Designing a minibinder against an HTH merR-type domain-containing protein

The target is an HTH merR-type domain-containing protein, with the sequence: MSRPSSHPDRPTLIPGPLAAQEAGVAPATIRKWVQLGRLRPAGRAGRAQLFRLEDVFAAERAARGAHRGPRRADG

The starting binder has the sequence: EENFENETIEDLKEFIEFKKRTLKKFEKMLEDLENDPSNSAYIEIMKKLVKAIIKAIKKFIKRLEEEVERREQ

A model of the two together, with the target as the first chain:
């Protein structure tokens, strides 16, 4: 079962349901983020889209900032 | 991406607390997987995936905490 060409520092890719659990949103919300271009798939396992955790974190931040709090323009 | 310009210090602190709660949920999930007596390939794959998620969340929390500390100094 060994594969000598494995790369242990590859980015971790997760399926949509785990991305939803990580972000605390419904699975449909992950699909909506993809449709809106807020989140891009980084890979595929069969028909399932896979995502980078870092991309999920970024989409998660953007969604919370855009929908939840007033923007501060003092940056 | 390192751009936190759209978040205030308070936004970042709130997000840190949210991610810490998320981290606890995945740590519990990993504990349950490690205590599962089966040796199925599925359990081993899930353990590896959950461990990677935990590592990524911890790294992300650290980056958020470093940014908060930077702004408060």
């Amino acid at each position: 079962m060994s594969r000598p060409s494995s790369h242990p520092d590859r980015p971790t890719l997760i399926p949509g349901p785990l991305a939803a659990q990580e972000a605390g949103v419904a699975p449909a919300t992950i699909r909506k983020w993809v449709q809106l271009g807020r989140l891009r798939p980084a890979g595929r396992a069969g028909r399932a889209q896979l995502f980078r955790l870092e991309d999920v974190f970024a989409a998660e931040r953007a969604a919370r900032g855009a929908h939840r709090g007033p923007r501060r323009a003092d940056g | 991406e390192e751009n936190f310009e759209n978040e205030t210090i308070e936004d970042l602190k709130e997000f840190i607390e949210f991610k810490k709660r998320t981290l606890k949920k995945f740590e519990k999930m990993l504990e349950d997987l490690e205590n599962d007596p089966s040796n199925s390939a599925y359990i081993e794959i899930m353990k590896k995936l959950v461990k990677a998620i935990i590592k990524a969340i911890k790294k992300f929390i650290k980056r958020l905490e470093e940014e908060v500390e930077r702004r408060e100094q």

All structures and binding outcomes described here come from prediction, and none has been measured.

Step 1. Bearing F4W+T22N, the binder is predicted to bind far less strongly than the starting design, which remains the parent, the best design so far. In the parent, binder loop residue Phe4 rests against target Arg61, and Thr22 in helix 1 against target Glu22. The variant cannot be placed reliably on the target, so its contacts are unknown. The bulkier tryptophan, the more polar asparagine or both could be responsible.

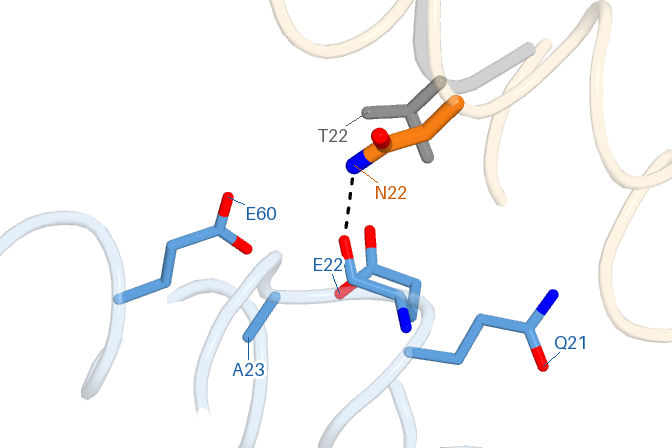
T22N near target Gln21, Glu22, Ala23 and Glu60, with the old side chain in gray, the new one in orange and target residues in blue. Each close-up shows one of several predicted models, with close polar atoms joined by dashes; the text goes by what most predictions agree on, which may be fewer bonds.

Step 2. The F15K+T22H variant is expected to bind much worse than the parent and is dropped. Binder Phe15, in helix 1, lies against target Glu60, Arg61 and Arg64, whose side chains offer nonpolar stems as well as charged tips. Lysine would bring a positive charge close to both arginines, while histidine needs more room than binder Thr22. Either could disturb the fit, but there is no dependable model of the complex to check.

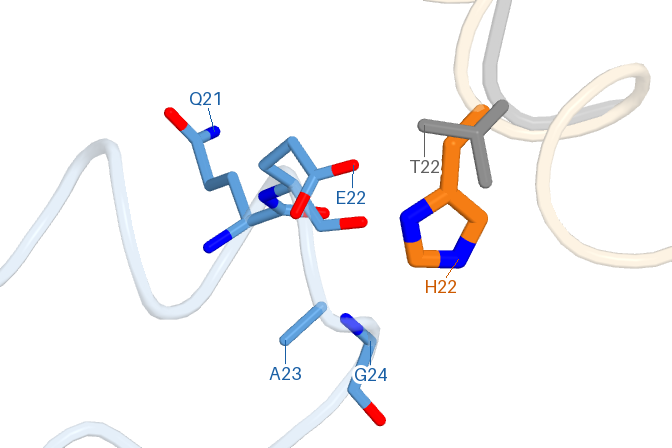
T22H, with the variant superimposed on the parent's pose, near target Gln21, Glu22, Ala23 and Gly24.

Step 3. In the model, I57L renders the binder about as sticky toward the target as before, and the parent stays. Leucine at this helix 2 position touches target Glu22 and Phe57 just as isoleucine does, and binder Met46 gains a contact with target Leu18. The site appears to accept different branching in a hydrophobic side chain of the same size.

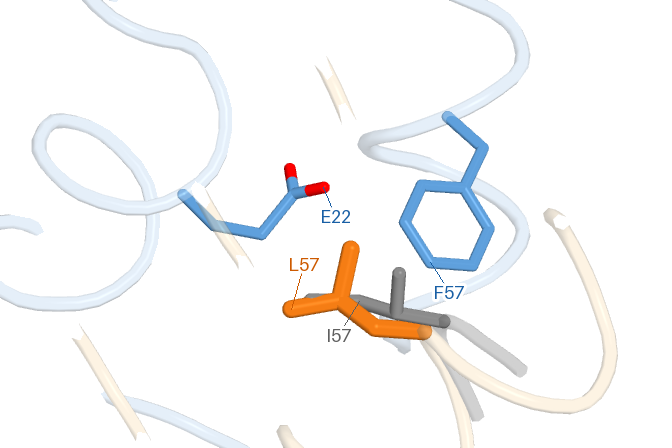
I57L beside target Glu22 and Phe57.

Step 4. After E7T, the binder is predicted to bind more loosely, so the substitution is not kept. Binder Glu7 reaches from a loop to form a salt bridge with target Arg61, whereas the short, neutral threonine makes no lasting contact. Losing the charge pair plausibly explains the decline. New contacts from binder Asp11 to target Arg68 and from binder Met46 to target Leu18 do not make up for it.

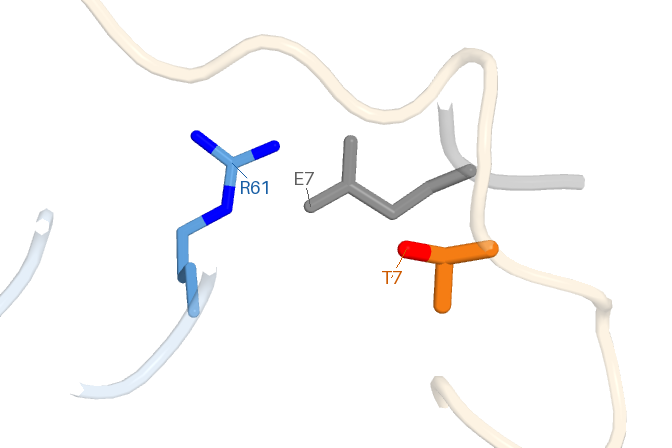
E7T beside target Arg61.

Step 5. Bearing F15T+T22N, the binder is computed to bind less strongly, and the parent stands. Binder Thr15 only grazes target Arg61 and Arg64 and loses the phenylalanine's contact with Glu60. Binder Asn22 gains a hydrogen bond to the backbone of target Glu22, but binder Lys19 loses its own bond to that backbone, and binder Asn3 its backbone hydrogen bond with target Arg61. The new polar contact seems a poor exchange, although the two substitutions cannot be judged separately.

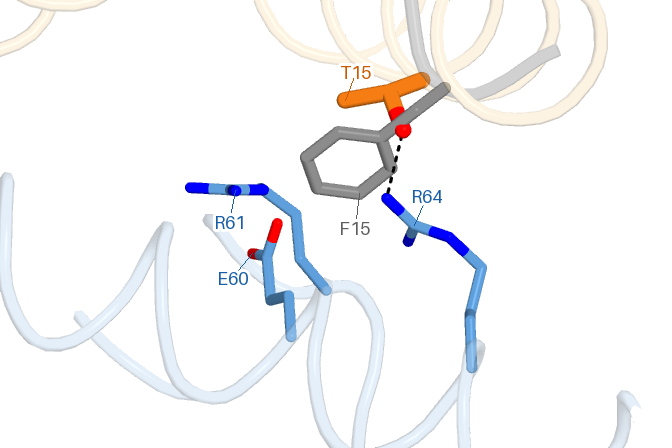
F15T beside target Glu60, Arg61 and Arg64.

Step 6. The R63D variant is expected to bind better and becomes the parent. Neither side chain at this helix 2 position makes steady contact with the target, so direct contacts do not explain the gain. Elsewhere, binder Asp11 meets target Arg68, while target Arg61 loses its contacts with binder Asn3 and Phe60 and has the like charge of binder Arg71 nearby. One possibility is that a more negative binder suits this arginine-rich surface.

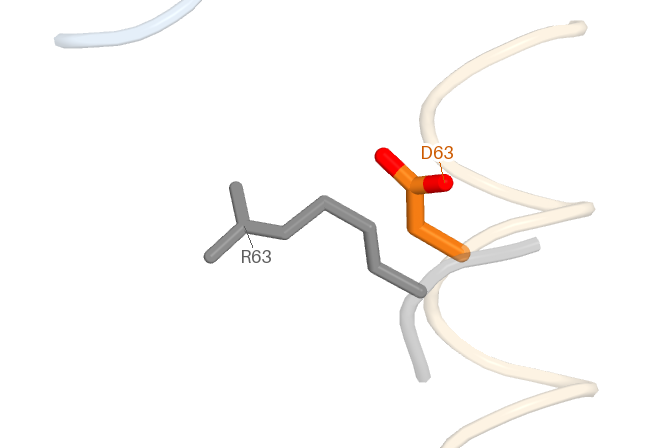
R63D, with no target residue near enough to be drawn.

Step 7. E7Q+F60Y renders the binder less sticky toward the target in the prediction, and the pair is set aside. In helix 2, binder Tyr60 preserves the ring contact with target Phe57 and also touches and hydrogen-bonds to target Arg61. Binder Gln7, however, only brushes that arginine, where glutamate lay against it and formed a salt bridge. The resemblance to step 4 suggests that the lost charge is the costly part.

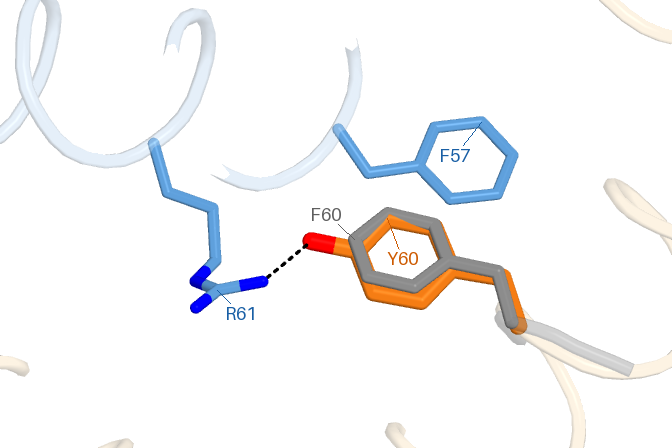
F60Y beside target Phe57 and Arg61.

Step 8. After F15M+F60Y, the binder is predicted to bind tighter, and both substitutions enter the parent. Binder Met15 keeps contact with target Arg61 and Arg64, though not Glu60, and binder Tyr60 again rests on target Phe57 and hydrogen-bonds to Arg61. The salt bridge to target Arg61 passes from binder Glu7 to Glu2, and binder Glu14 pairs with target Arg64. Binder Lys19 replaces Ile57 against target Phe57, and binder Asp11 leaves target Arg68. Flexible methionine may let the arginines settle among their polar partners, but neither substitution is tested alone.

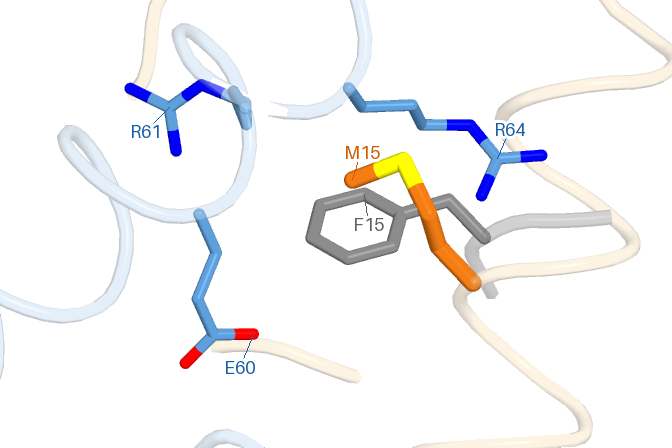
F15M beside target Glu60, Arg61 and Arg64.

Step 9. Bearing Y60D, the binder is computed to bind far less strongly, so Tyr60 stays. The variant has no trustworthy bound arrangement. Aspartate might seem a natural partner for target Arg61, but it is much shorter than tyrosine and has no ring to lay against target Phe57. This single substitution suggests that reach and aromatic surface matter more here than complementary charge.

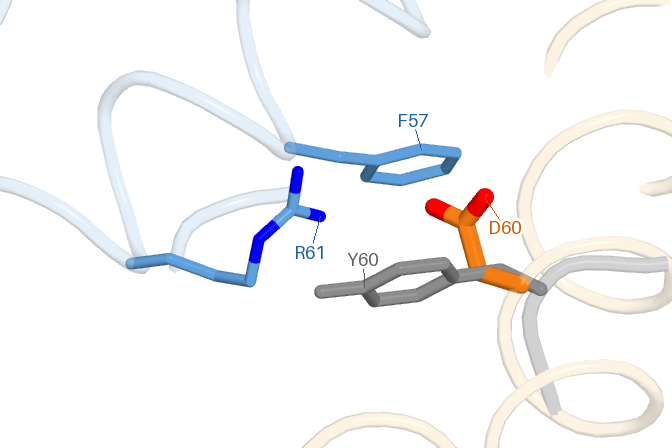
Y60D, with the variant superimposed on the parent's pose, near target Phe57 and Arg61.

Step 10. The I57N variant is expected to bind much worse and is discarded. Binder Asn57 hydrogen-bonds to target Glu22, which isoleucine simply leans on, and binder Glu7 regains its salt bridge with target Arg61. Yet binder Lys19 and Tyr60 lose their hydrogen bonds to the target, and binder Glu14 loses a salt bridge with target Arg68. Since leucine is tolerated in step 3, hydrophobic bulk here probably helps hold the neighbouring groups in position.

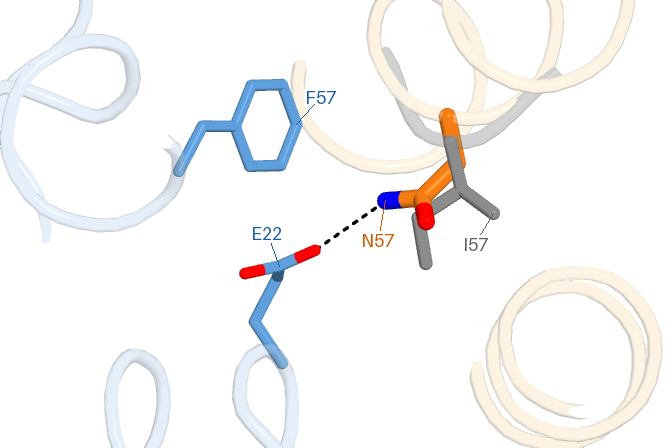
I57N beside target Glu22 and Phe57.

Step 11. As modelled, I53E+Y60Q renders the binder far less sticky toward the target, and the parent is retained. Binder Ile53, in helix 2, sits on a hydrophobic patch of target Ile14, Leu18 and Leu53, where burying a charge should be costly. Glutamine also removes the ring of binder Tyr60 from target Phe57. Both are plausible causes, but the variant's placement is too uncertain to show its contacts.

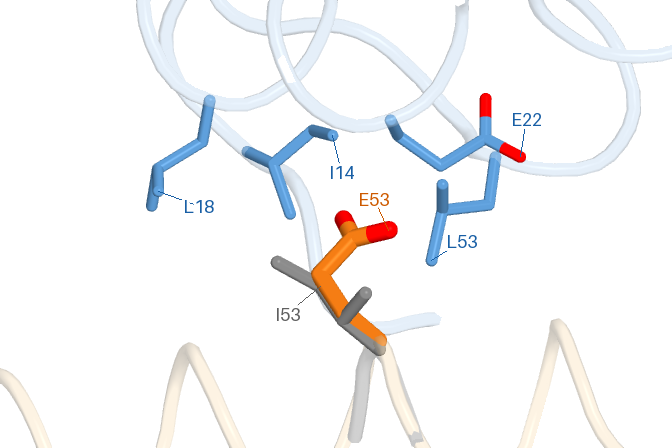
I53E, with the variant superimposed on the parent's pose, near target Ile14, Leu18, Glu22 and Leu53.

Step 12. After F26S+A56E, the binder is predicted to bind more loosely, and neither substitution is kept. In helix 1, binder Phe26 covers target Gln21 and Glu22, whereas serine offers a hydrogen bond to Glu22. In helix 2, binder Ala56 touches target Leu53 and Phe57, whereas glutamate retains only Leu53. Binder Lys19 also loses its salt bridge with target Glu22. Reduced nonpolar contact and a charge beside hydrophobic residues may outweigh gains elsewhere, such as binder Met29 meeting target Leu18.

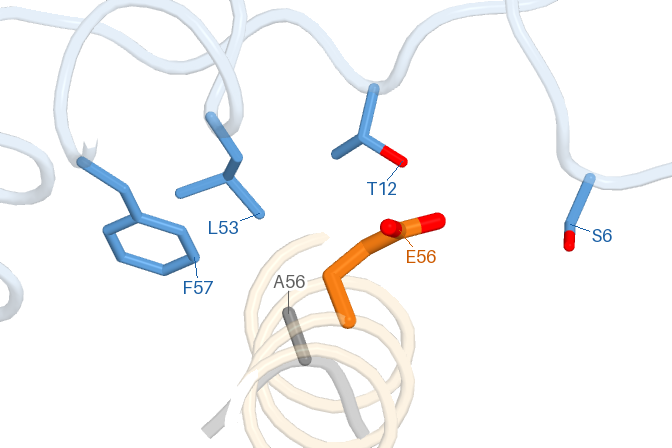
A56E near target Ser6, Thr12, Leu53 and Phe57.

Step 13. Bearing M15Y+K19H+F26Y, the binder is computed to bind far less strongly, leaving the parent in place. All three positions lie in helix 1, and no reliable complex emerges. In the parent, binder Lys19 forms salt bridges with target Glu22 and Glu60, hydrogen-bonds to the Glu22 backbone and touches Phe57. Shorter, mostly neutral histidine is unlikely to do all this, though the larger side chains at binder positions 15 and 26 may also contribute.

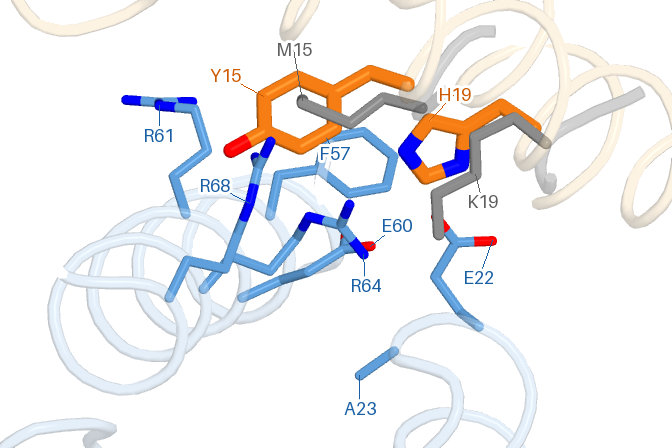
K19H and M15Y near target Glu22, Ala23, Phe57, Glu60, Arg61, Arg64 and Arg68.

Step 14. The T8K+F18P+F26I variant is expected to bind worse and is not carried forward. In the parent, binder loop residue Thr8 skims target Arg71, binder Phe18 rests on target Ala23, and binder Phe26 covers target Gln21 and Glu22. None of the replacements holds a steady contact, and binder Lys19 and Ala52 lose touch with target Phe57 and Thr12, respectively. Removing the rings is a likely cause, and proline may also distort helix 1.

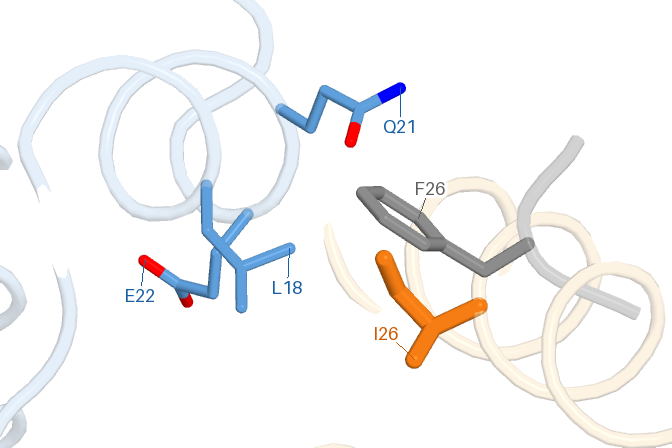
F26I near target Leu18, Gln21 and Glu22.

Step 15. K19P+I57E renders the binder much less sticky toward the target in the model, so the parent stands. The variant finds no convincing position on the target. Proline removes the charge that binder Lys19 offers target Glu22 and Glu60, and may kink the helix. Glutamate in place of binder Ile57 adds a negative charge near the same Glu22. Both substitutions appear poorly matched to this acidic region.

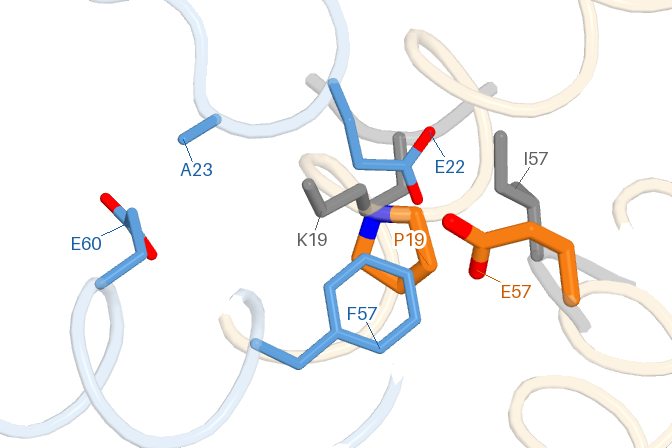
K19P and I57E near target Glu22, Ala23, Phe57 and Glu60.

Step 16. After E2P+A52S, the binder is predicted to bind about as before, and the parent is unchanged. In the binder's opening loop, Pro2 only brushes target Arg61, giving up glutamate's salt bridge. In helix 2, Ser52 touches target Thr12 more faintly than alanine does. Binder Ile53, Ala56 and Ile57 also lose contact with target Leu18, Phe57 and Glu22, respectively. These losses do not explain the neutral result, which suggests that the Glu2 salt bridge is dispensable.

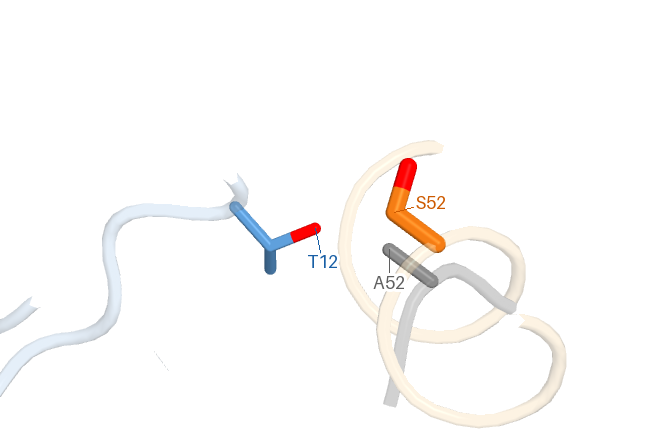
A52S beside target Thr12.

Step 17. Bearing E5S, the binder is computed to bind with roughly unchanged strength, and the substitution is not adopted. Neither residue at this loop position engages the target steadily, which fits the outcome. Binder Glu14 loses its salt bridge with target Arg68 at no evident cost.

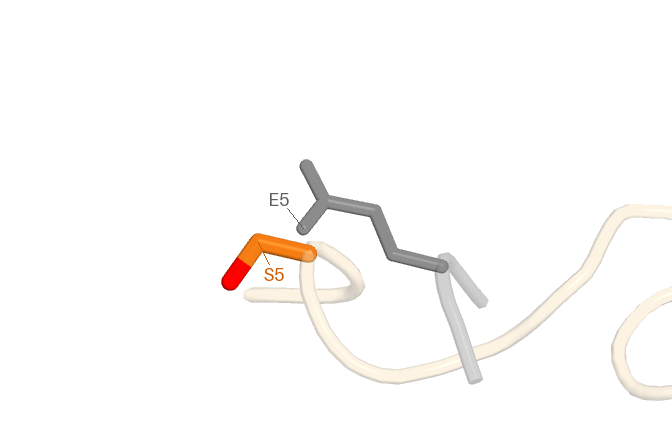
E5S, with no target residue near enough to be drawn.

Step 18. The E2P+E14D+A56G variant is expected to bind better, and all three substitutions are kept. Binder Pro2 again gives up the salt bridge with target Arg61. In helix 1, the shorter Asp14 keeps the bridge to target Arg64 but not to Arg68. Binder Gly56 only grazes target Leu53 and Phe57, where alanine rested on both, and binder Ile53 loses contact with target Leu53. The contacts do not explain the improvement. A subtle change in how the helices sit is possible, but no single substitution can be credited.

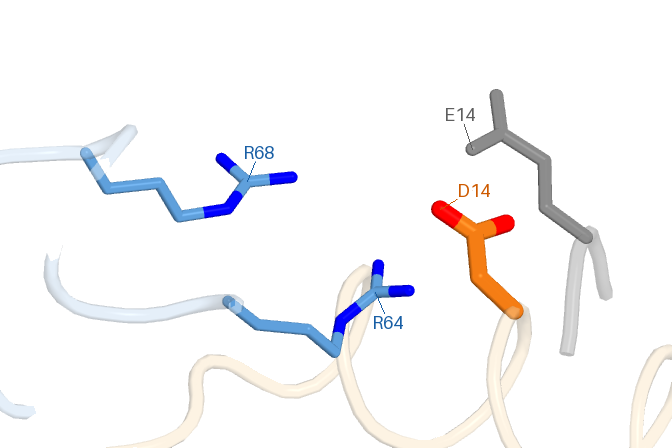
E14D beside target Arg64 and Arg68.

The best design overall is that of step 18, which carries E2P+E14D+F15M+A56G+F60Y+R63D. It is predicted to bind far better than the starting design, and its interface is modelled with confidence.

Its sequence is: EPNFENETIEDLKDMIEFKKRTLKKFEKMLEDLENDPSNSAYIEIMKKLVKAIIKGIKKYIKDLEEEVERREQ

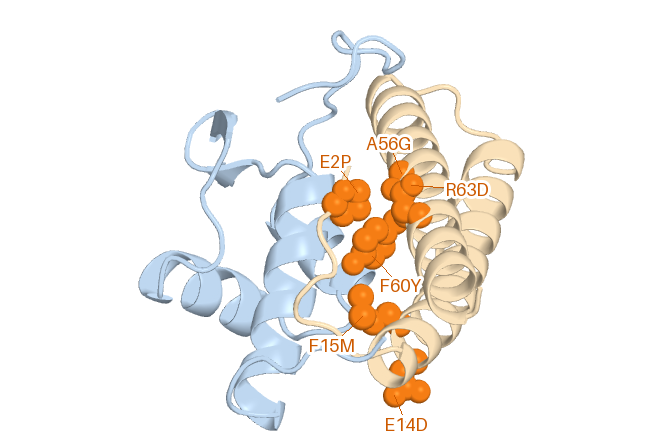
The whole final complex, with the target in pale blue, the binder in pale orange and the side chains that differ from the start as orange spheres.

The predictions favor a binder that combines nonpolar contact with well-placed charges. On binder helix 1, they favor a long, positive side chain, Lys19, reaching target Glu22 and Glu60. Around it, binder Phe18, Thr22 and Phe26 cover target Gln21 to Ala23, and a sizeable nonpolar residue such as Met15 lies along target Arg61 and Arg64. These preferences are inferred from contacts and combined substitutions.

On binder helix 2, single substitutions give firmer evidence. Position 57 favors isoleucine or leucine, and position 60 an aromatic ring against target Phe57, with tyrosine adding a hydrogen bond to Arg61. Hydrophobic binder residues Met46, Leu49 and Ile53 gather around target Leu18, with Ile53 also reaching target Ile14. Binder position 56 is small in every parent.

Toward the target's arginines, the predictions generally favor acidic residues: binder Asp11 pairs with target Arg64 and Arg68, binder Asp14 with Arg64, and binder Glu7 lies with Phe4 against Arg61. Binder Asp63 helps without steady contact. The predictions disfavor polar or charged replacements for the large hydrophobic interface residues, as well as variants that remove Lys19 or put proline within helix 1. An added hydrogen bond or salt bridge is not enough to improve predicted binding when the surrounding fit is lost.